# An antibody Fv against a bacterial nuclease

The target, a bacterial nuclease: MDGDTFWLNGVKIRIADIDTPEISEPRCDYEYQLGMRATYRLVELLNDGPFELTTIGSRDEDQYGRKLRVVTRGGRSLGDQLVSEGLARTWTGRREPWC

The starting Fv, numbered sequentially along each chain: VH: EVQLVESGGGLVQPGGSLRLSCAASGFTLSDYFMNWVRQAPGKGLEWVGEIHNNDYIITTHYAESVKGRFTISRDDSKNSLYLQMNSLKTEDTAVYYCARAIVVKLSGGRRAFSLDPWGQGTTVTVSS VL: DIVMTQTPLSLSVTPGQPASISCKSSQSLLLLKDHTFLNWVLQKPGQSPQRLIYEVSNRASGVPDRFSGSGSGTDFTLKISRVEAEDVGVYYCMQVLKLITFGQGTKLEIK

Structure prediction before any mutation:
Amino acid sequence: MDGDTFWLNGVKIRIADIDTPEISEPRCDYEYQLGMRATYRLVELLNDGPFELTTIGSRDEDQYGRKLRVVTRGGRSLGDQLVSEGLARTWTGRREPWC
Amino acid sequence: EVQLVESGGGLVQPGGSLRLSCAASGFTLSDYFMNWVRQAPGKGLEWVGEIHNNDYIITTHYAESVKGRFTISRDDSKNSLYLQMNSLKTEDTAVYYCARAIVVKLSGGRRAFSLDPWGQGTTVTVSS
Amino acid sequence: DIVMTQTPLSLSVTPGQPASISCKSSQSLLLLKDHTFLNWVLQKPGQSPQRLIYEVSNRASGVPDRFSGSGSGTDFTLKISRVEAEDVGVYYCMQVLKLITFGQGTKLEIK
């Protein structure tokens, strides 16, 4: 779907610790461009090897039925990797504008 | 009219430094990914690097051939993009272009990336 | 880096005849089943590069319909159905999926 959402075995996973720019309904060209870069990078990271899904707090799903998970490899968050590369923001509890 | 104009090219000795400018008009430069692309005499196009930002982070990336020697920056108050070139080598001799990354809407709501416009280029010659 | 390989590197064509240029990428340019990050750029003699085709097959404004692009995944083709004198120049394929890279260029000449 985008840089903070992916499908695993028919289940939609929302990466709970980050937010990435929107690619379906972007508010500006920049949001789309960065969002597609983030999407590509997430695919690369997921394909680089095995990863683990862990919950954050007690929540299993969001209000839309997406599974809320932190994605880790060797104890390190892949979401934090995207943040360090300028492709995501650490999740603050709400979506911040990209434009 | 959307336009990019490069300047600052010239003759410089190996090991020297030079700063290129790219002045943008007709659009706000900080709203887009901006690129430097070069073309050595008689050769093809080679991507040099990019700069983009959201409101929180300015991000740059470089081709391996220039990493550590070239720095891309911008000045939003002047709507201008810069390329600082240090430790220049003869193989850096080229015409240098700036180019804007754009998103083009397709039928059915999909979108595509392209580069438009390109500047006219500025020539850098690194020679003894 | 994604390596882009063009063939041929040079092409000499009689006016009115078709031309075809091949571009191969070292990895798929397809993302999300429907986004393919392949562009074509034209540099006419003495001019700056200019946008020709974006996302495989979409002509930029002002590009004649004798130009067509096709392909998928890693294999792409630019065709000119009837070459005209104004078509001379160097044609580059360009990927924009990640850090931009270009093919070597194909020089089109009229014989």

All structures and effects on binding described here are computed rather than measured.

## The third heavy-chain loop and the light-chain loops

Trial 1 makes the heavy-chain swap S114A in CDR-H3, where Ser114 has no lasting contact with the target. In this variant, the binder's predicted hold is stronger. Ala114 makes no lasting contact either, but heavy-chain Val103 gains a backbone hydrogen bond to target Asp29, so the swap may act indirectly by adjusting the loop's shape. This variant becomes the reference, the best design so far and the basis for further swaps.

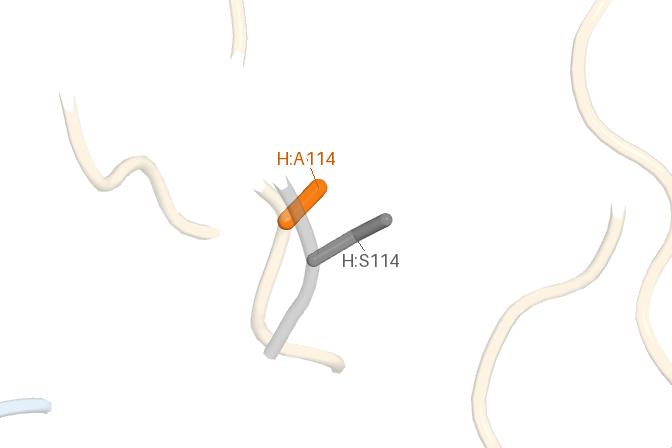
Heavy-chain S114A, with the old side chain gray and the new one orange; target residues, blue in the close-ups, are too distant to appear here. Throughout, dashed lines are the polar contacts of just the one model drawn; the text counts only contacts that most of the models share.

Trial 2 makes light-chain L31S in CDR-L1, replacing a leucine that rests against target Thr39 and Tyr40. Taken alone, this swap is predicted to leave the antibody binding far less tightly than the reference. No reliable bound arrangement emerges, so there are no new contacts to inspect. A small, polar serine probably cannot cover this stretch of helix as leucine does.

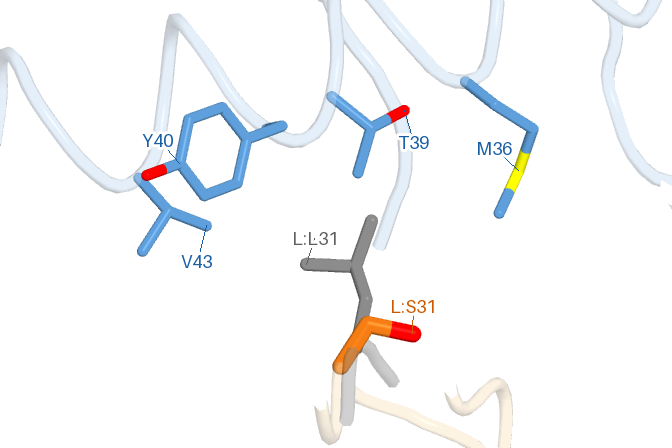
Light-chain L31S laid onto the reference pose, beside target Met36, Thr39, Tyr40 and Val43.

Trial 3 combines heavy-chain N53D and R111T with light-chain L32G. Heavy-chain Asn53, in CDR-H2, has a backbone hydrogen bond to target Tyr30, and Arg111, in CDR-H3, lies against target Pro26 and Tyr32. Light-chain Leu32 touches target Met1, Met36 and Thr39. With these swaps, predicted binding gets much worse. The complex cannot be modelled with confidence. Lost packing is a plausible cause, though no single swap can be blamed.

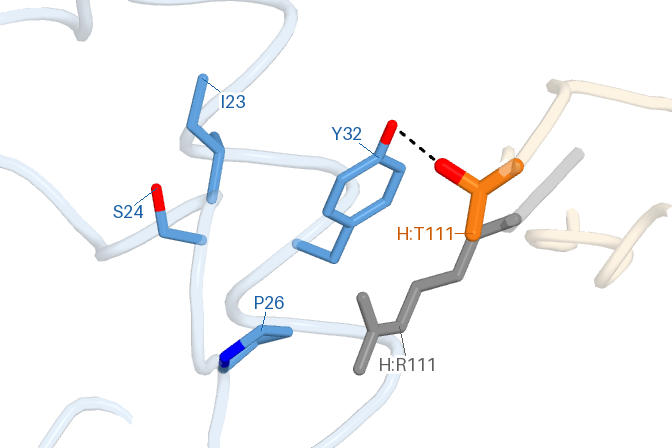
Heavy-chain R111T near target Ile23, Ser24, Pro26 and Tyr32.

Trial 4 joins heavy-chain R111F to light-chain L31G and L97D. The arginine contacts target Pro26 and Tyr32, while both leucines, Leu97 from CDR-L3, meet target Tyr40. In this variant, the modelled hold is far weaker. The antibody shifts, bringing heavy-chain Phe111 onto target Met36 and Tyr40 and breaking the salt bridge from heavy-chain Glu50 to target Arg37. Light-chain Gly31 only grazes target Tyr40, light-chain Asp97 sits near target Glu44, and heavy-chain Asp31 approaches target Asp29. Lost nonpolar contact and repulsion between acids probably both contribute.

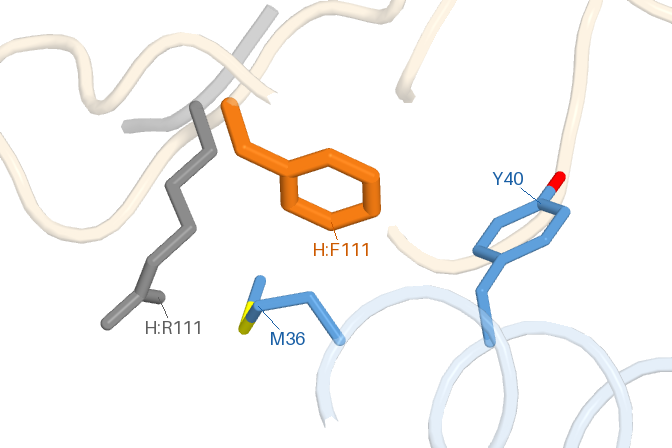
Heavy-chain R111F beside target Met36 and Tyr40, with the old binder laid onto the new pose.

## The heavy chain around target Tyr30 and Tyr32

Trial 5 pairs heavy-chain N54S and I102Y. Asn54 has a backbone hydrogen bond to target Tyr30, a hydrogen bond to target Arg89, and packing against target Leu34 and Trp98. Ile102 just brushes target Asp29 and Gln33. Taken together, the swaps are expected to make binding less tight than in the reference. Ser54 keeps no regular contact, while Tyr102 stays as peripheral as the isoleucine. Serine's shorter reach is the likelier cause, although the pair does not isolate it.

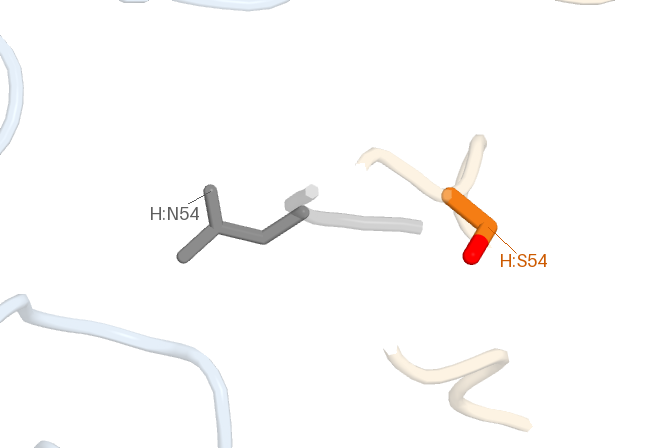
Heavy-chain N54S, with the old binder laid onto the new pose and no target residue near enough to draw.

Trial 6 makes heavy-chain F33A in CDR-H1, where the phenylalanine sits among target Tyr30, Gln33, Leu34 and Arg37. Here, predicted binding gets much worse. The antibody finds no dependable placement, which suggests that a lone methyl group leaves too much of this helical surface uncovered.

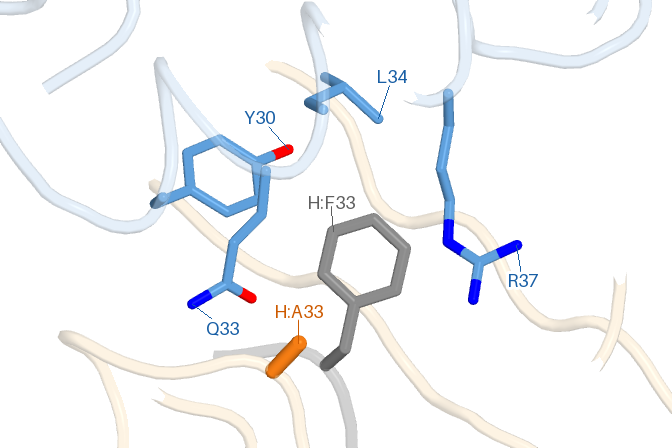
Heavy-chain F33A among target Tyr30, Gln33, Leu34 and Arg37.

Trial 7 makes only heavy-chain R111H, changing the arginine that lies along target Pro26 and Tyr32. In the R111H variant, the computed hold is far weaker. Histidine touches the same residues, and heavy-chain Tyr56 gains contact with target Arg89, so the contacts do not explain the loss. Arginine's length or positive charge may matter.

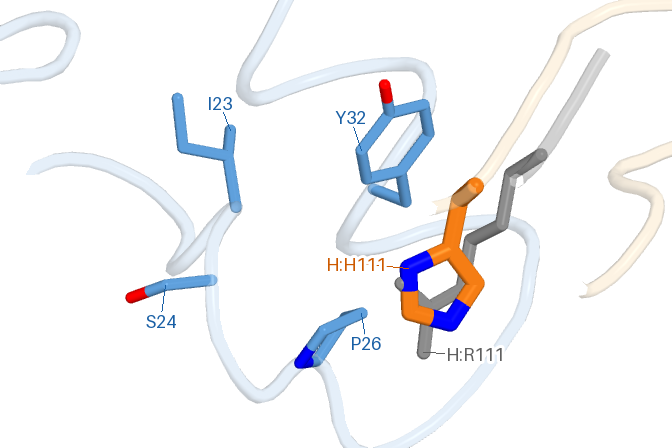
Heavy-chain R111H beside target Ile23, Ser24, Pro26 and Tyr32.

Trial 8 combines heavy-chain I57L and R111M. Ile57, in CDR-H2, has no consistent partner, while Arg111 meets target Pro26 and Tyr32. This variant is predicted to bind less tightly than the reference. Leu57 remains out of steady contact, Met111 retains the arginine's partners, and heavy-chain Asn54 picks up target Gly86. Methionine may mimic arginine's flexible stem while missing its charged tip, though an effect of I57L cannot be excluded.

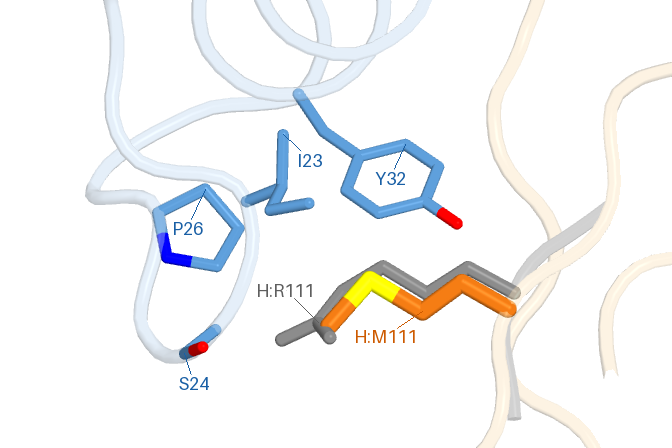
Heavy-chain R111M with target Ile23, Ser24, Pro26 and Tyr32.

Trial 9 makes heavy-chain N54V, I102L and R111F. On the target, the asparagine reaches Tyr30, Leu34, Arg89 and Trp98, the isoleucine skims Asp29 and Gln33, and the arginine covers Pro26 and Tyr32. With this combination, modelled binding gets far worse. No trustworthy pose results. Valine and phenylalanine both lack side-chain hydrogen bonding, and the result fits the earlier losses involving heavy-chain positions 54 and 111 without separating them.

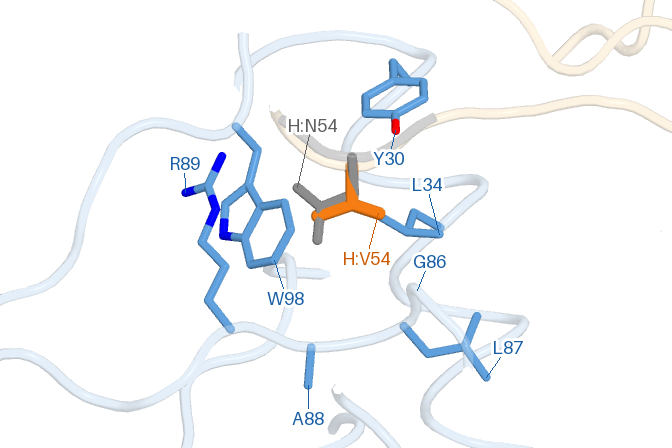
Heavy-chain N54V amid target residues including Tyr30, Leu34, Gly86, Arg89 and Trp98.

## Around target Met36, Tyr40 and Arg89

Trial 10 makes light-chain L32I, F37T and L97I. Leu32 touches target Met1, Met36 and Thr39, Phe37 leans on target Met36, and Leu97 on target Tyr40. In this variant, the predicted hold is weaker. Ile97 keeps its partner, but Ile32 retains only target Met1, and Thr37 scarcely reaches target Met36. Elsewhere some contacts form, including light-chain Leu31 with target Met36, while heavy-chain Asn53 and Asn54 lose their backbone hydrogen bonds to target Tyr30. A looser fit around the target's nonpolar Met36 may be part of the cost.

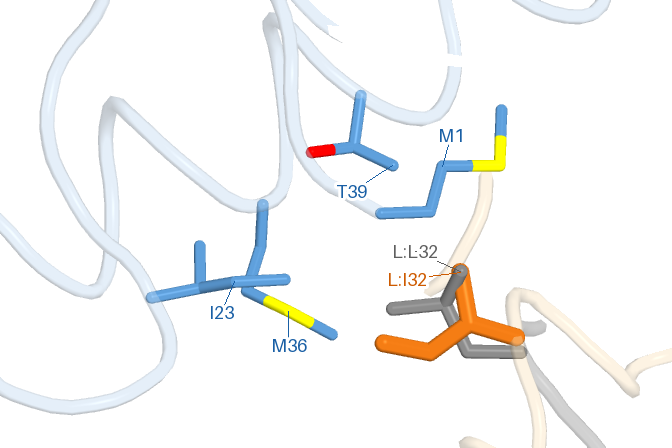
Light-chain L32I near target Met1, Ile23, Met36 and Thr39.

Trial 11 makes heavy-chain D55E in CDR-H2, lengthening an aspartate that touches target Arg89 and forms a salt bridge with it. Taken alone, the swap is expected to leave binding about as tight as in the reference, and it is not kept. Glu55 has no persistent contact, which suggests that this salt bridge adds little, as is common for charge pairs exposed to water.

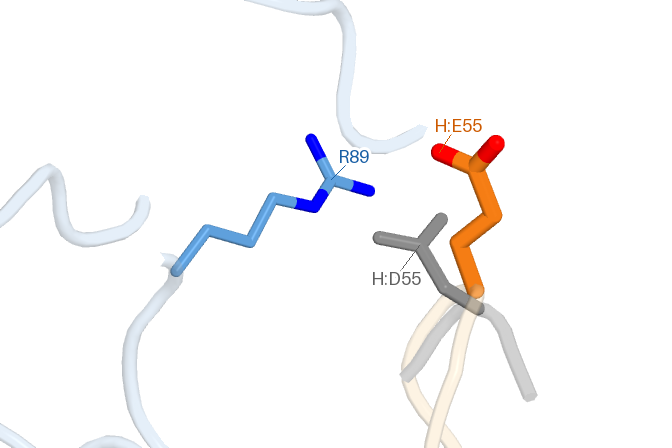
Heavy-chain D55E beside target Arg89.

Trial 12 pairs light-chain L31Q and L97V. Both leucines press against target Tyr40, and Leu31 also meets target Thr39. For this pair, predicted binding gets much worse. The bound arrangement is uncertain. Glutamine adds polarity and valine shortens the reach, so either could spoil the nonpolar cover over the tyrosine ring.

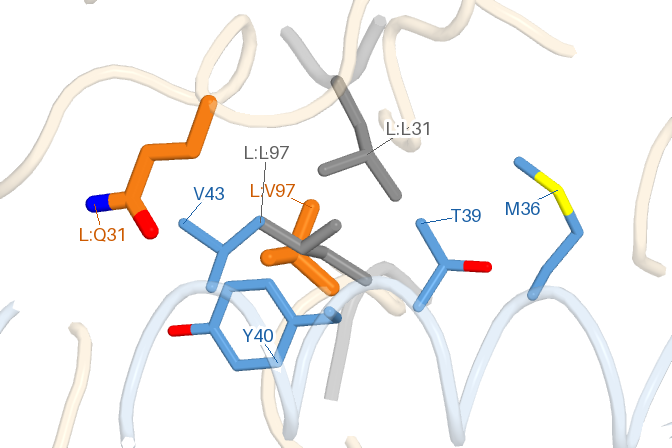
Light-chain L31Q and L97V laid onto the reference pose, with target Met36, Thr39, Tyr40 and Val43.

## Both chains along the helix bearing target Gln33

Trial 13 combines heavy-chain A101G and F113I with light-chain K33D. In CDR-H3, Ala101 has a backbone hydrogen bond to target Gln33, and Phe113 lies against target Tyr32, Gln33 and Met36. Light-chain Lys33 has no regular partner. In this variant, the computed hold is stronger, and all three swaps enter the reference. Heavy-chain Ile113 keeps the same partners, Gly101 only brushes target Gln33, and Asn54 gains target Gly86; light-chain Asp33 makes no steady contact. Isoleucine may fit the helix better, or glycine may relax the loop, but the contacts do not reveal which swap helps.

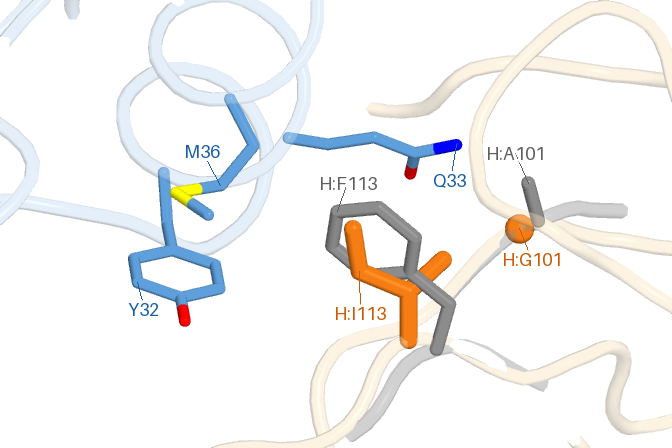
Heavy-chain F113I and A101G beside target Tyr32, Gln33 and Met36.

Trial 14 makes heavy-chain F33E, replacing a ring that now contacts target Tyr30, Gln33 and Leu34. On its own, this swap is predicted to make binding far less tight than in the new reference. No convincing complex is obtained. Burying a charge against a largely nonpolar patch is probably costly, as is losing the ring's packing.

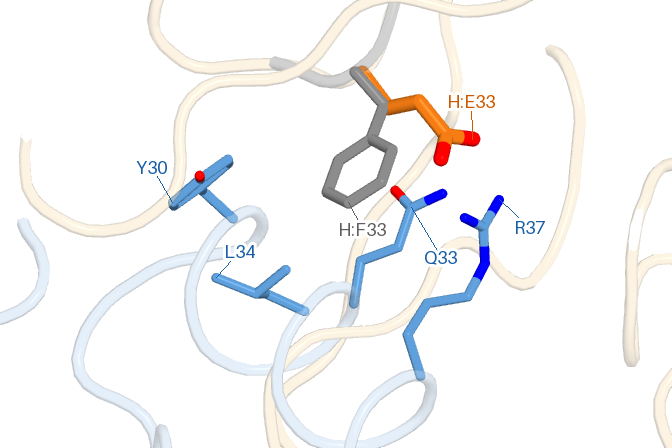
Heavy-chain F33E laid onto the reference pose, among target Tyr30, Gln33, Leu34 and Arg37.

Trial 15 joins heavy-chain N53I and I113D to light-chain L32V. On the target, the asparagine has its backbone hydrogen bond to Tyr30, the isoleucine covers Tyr32, Gln33 and Met36, and the leucine touches Met1 and Thr39. With these swaps, modelled binding gets far worse. The antibody cannot be placed reliably. An aspartate in the packed site at heavy-chain position 113 is a reasonable suspect, though the other swaps may contribute.

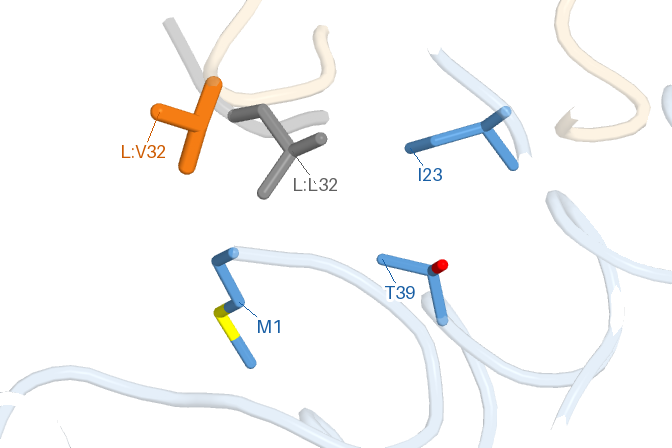
Light-chain L32V laid onto the reference pose, near target Met1, Ile23 and Thr39.

Trial 16 makes light-chain H35I and L99Y. His35, in CDR-L1, rests on target Met36, and Leu99, in CDR-L3, hardly reaches target Arg37. In this variant, the predicted hold is essentially unchanged, and neither swap is kept. Ile35 merely skims target Tyr32, while Tyr99 settles against target Arg37 and light-chain Leu31 picks up target Met36. The gains and losses may cancel.

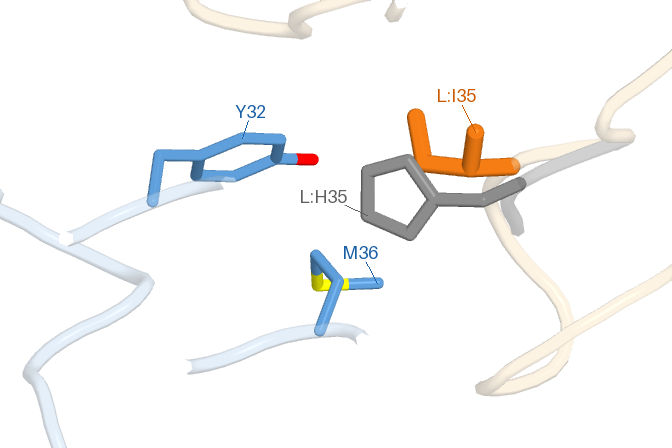
Light-chain H35I beside target Tyr32 and Met36.

Trial 17 pairs heavy-chain F33I and N53G. Phe33 contacts target Tyr30, Gln33 and Leu34, and Asn53 has its backbone hydrogen bond to target Tyr30. Taken together, the swaps are predicted to give tighter binding than the reference, and both are kept. Ile33 still meets target Tyr30 and Gln33, while Gly53 only grazes the tyrosine. Heavy-chain Asn54 loses its hydrogen bonds to target Tyr30 and Gly86, but heavy-chain Asp31 gains contact with target Cys28 and a backbone-to-backbone hydrogen bond with target Tyr30. The smaller residues may let CDR-H1 settle closer, though neither can be credited alone.

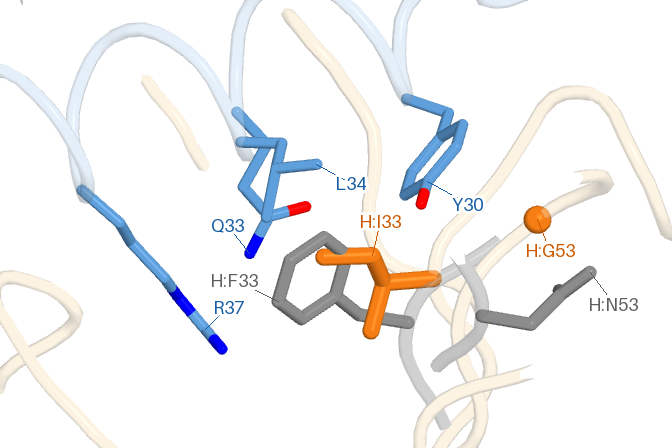
Heavy-chain F33I and N53G with target Tyr30, Gln33, Leu34 and Arg37.

## The whole interface

The best design overall comes from trial 17 and is predicted to bind far better than the start, with a confidently modelled interface. It carries heavy-chain F33I, N53G, A101G, F113I and S114A, together with light-chain K33D.

Its sequence is: VH: EVQLVESGGGLVQPGGSLRLSCAASGFTLSDYIMNWVRQAPGKGLEWVGEIHGNDYIITTHYAESVKGRFTISRDDSKNSLYLQMNSLKTEDTAVYYCARGIVVKLSGGRRAIALDPWGQGTTVTVSS VL: DIVMTQTPLSLSVTPGQPASISCKSSQSLLLLDDHTFLNWVLQKPGQSPQRLIYEVSNRASGVPDRFSGSGSGTDFTLKISRVEAEDVGVYYCMQVLKLITFGQGTKLEIK

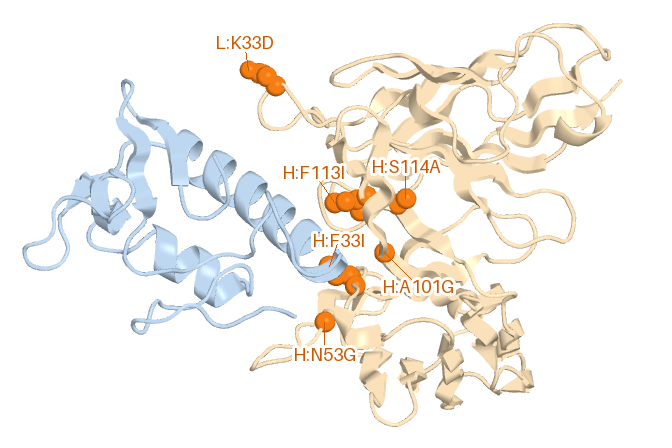
The whole final complex, with the target pale blue, the binder pale orange and the side chains that differ from the start as orange spheres.

The predictions favor nonpolar cover along the target's helical surface from Tyr30 to Tyr40. Heavy-chain positions 33 and 113 suit substantial hydrophobic side chains, with isoleucine at both in the best design. On the light chain, the favored residues are Leu31 and Leu97 against target Tyr40, Leu32 against target Met1 and Thr39, and Phe37 against target Met36.

Among polar residues, the predictions favor keeping heavy-chain Arg111 beside target Pro26 and Tyr32, since every variant that replaces it fares worse. The case for heavy-chain Asn54 rests only on combined swaps. Heavy-chain Glu50 pairs with target Arg37 in the best design but is never swapped itself. Small residues at heavy-chain positions 53, 101 and 114 may help the loops settle against the target, though only Ala114 is tested alone.

Heavy-chain position 55 and light-chain positions 35 and 99 appear to tolerate the changes tried. The predictions argue against alanine or glutamate at heavy-chain position 33 and small or polar residues at light-chain position 31. Less directly, they also disfavor an acid at heavy-chain position 113, or at light-chain position 97, where it would face target Glu44.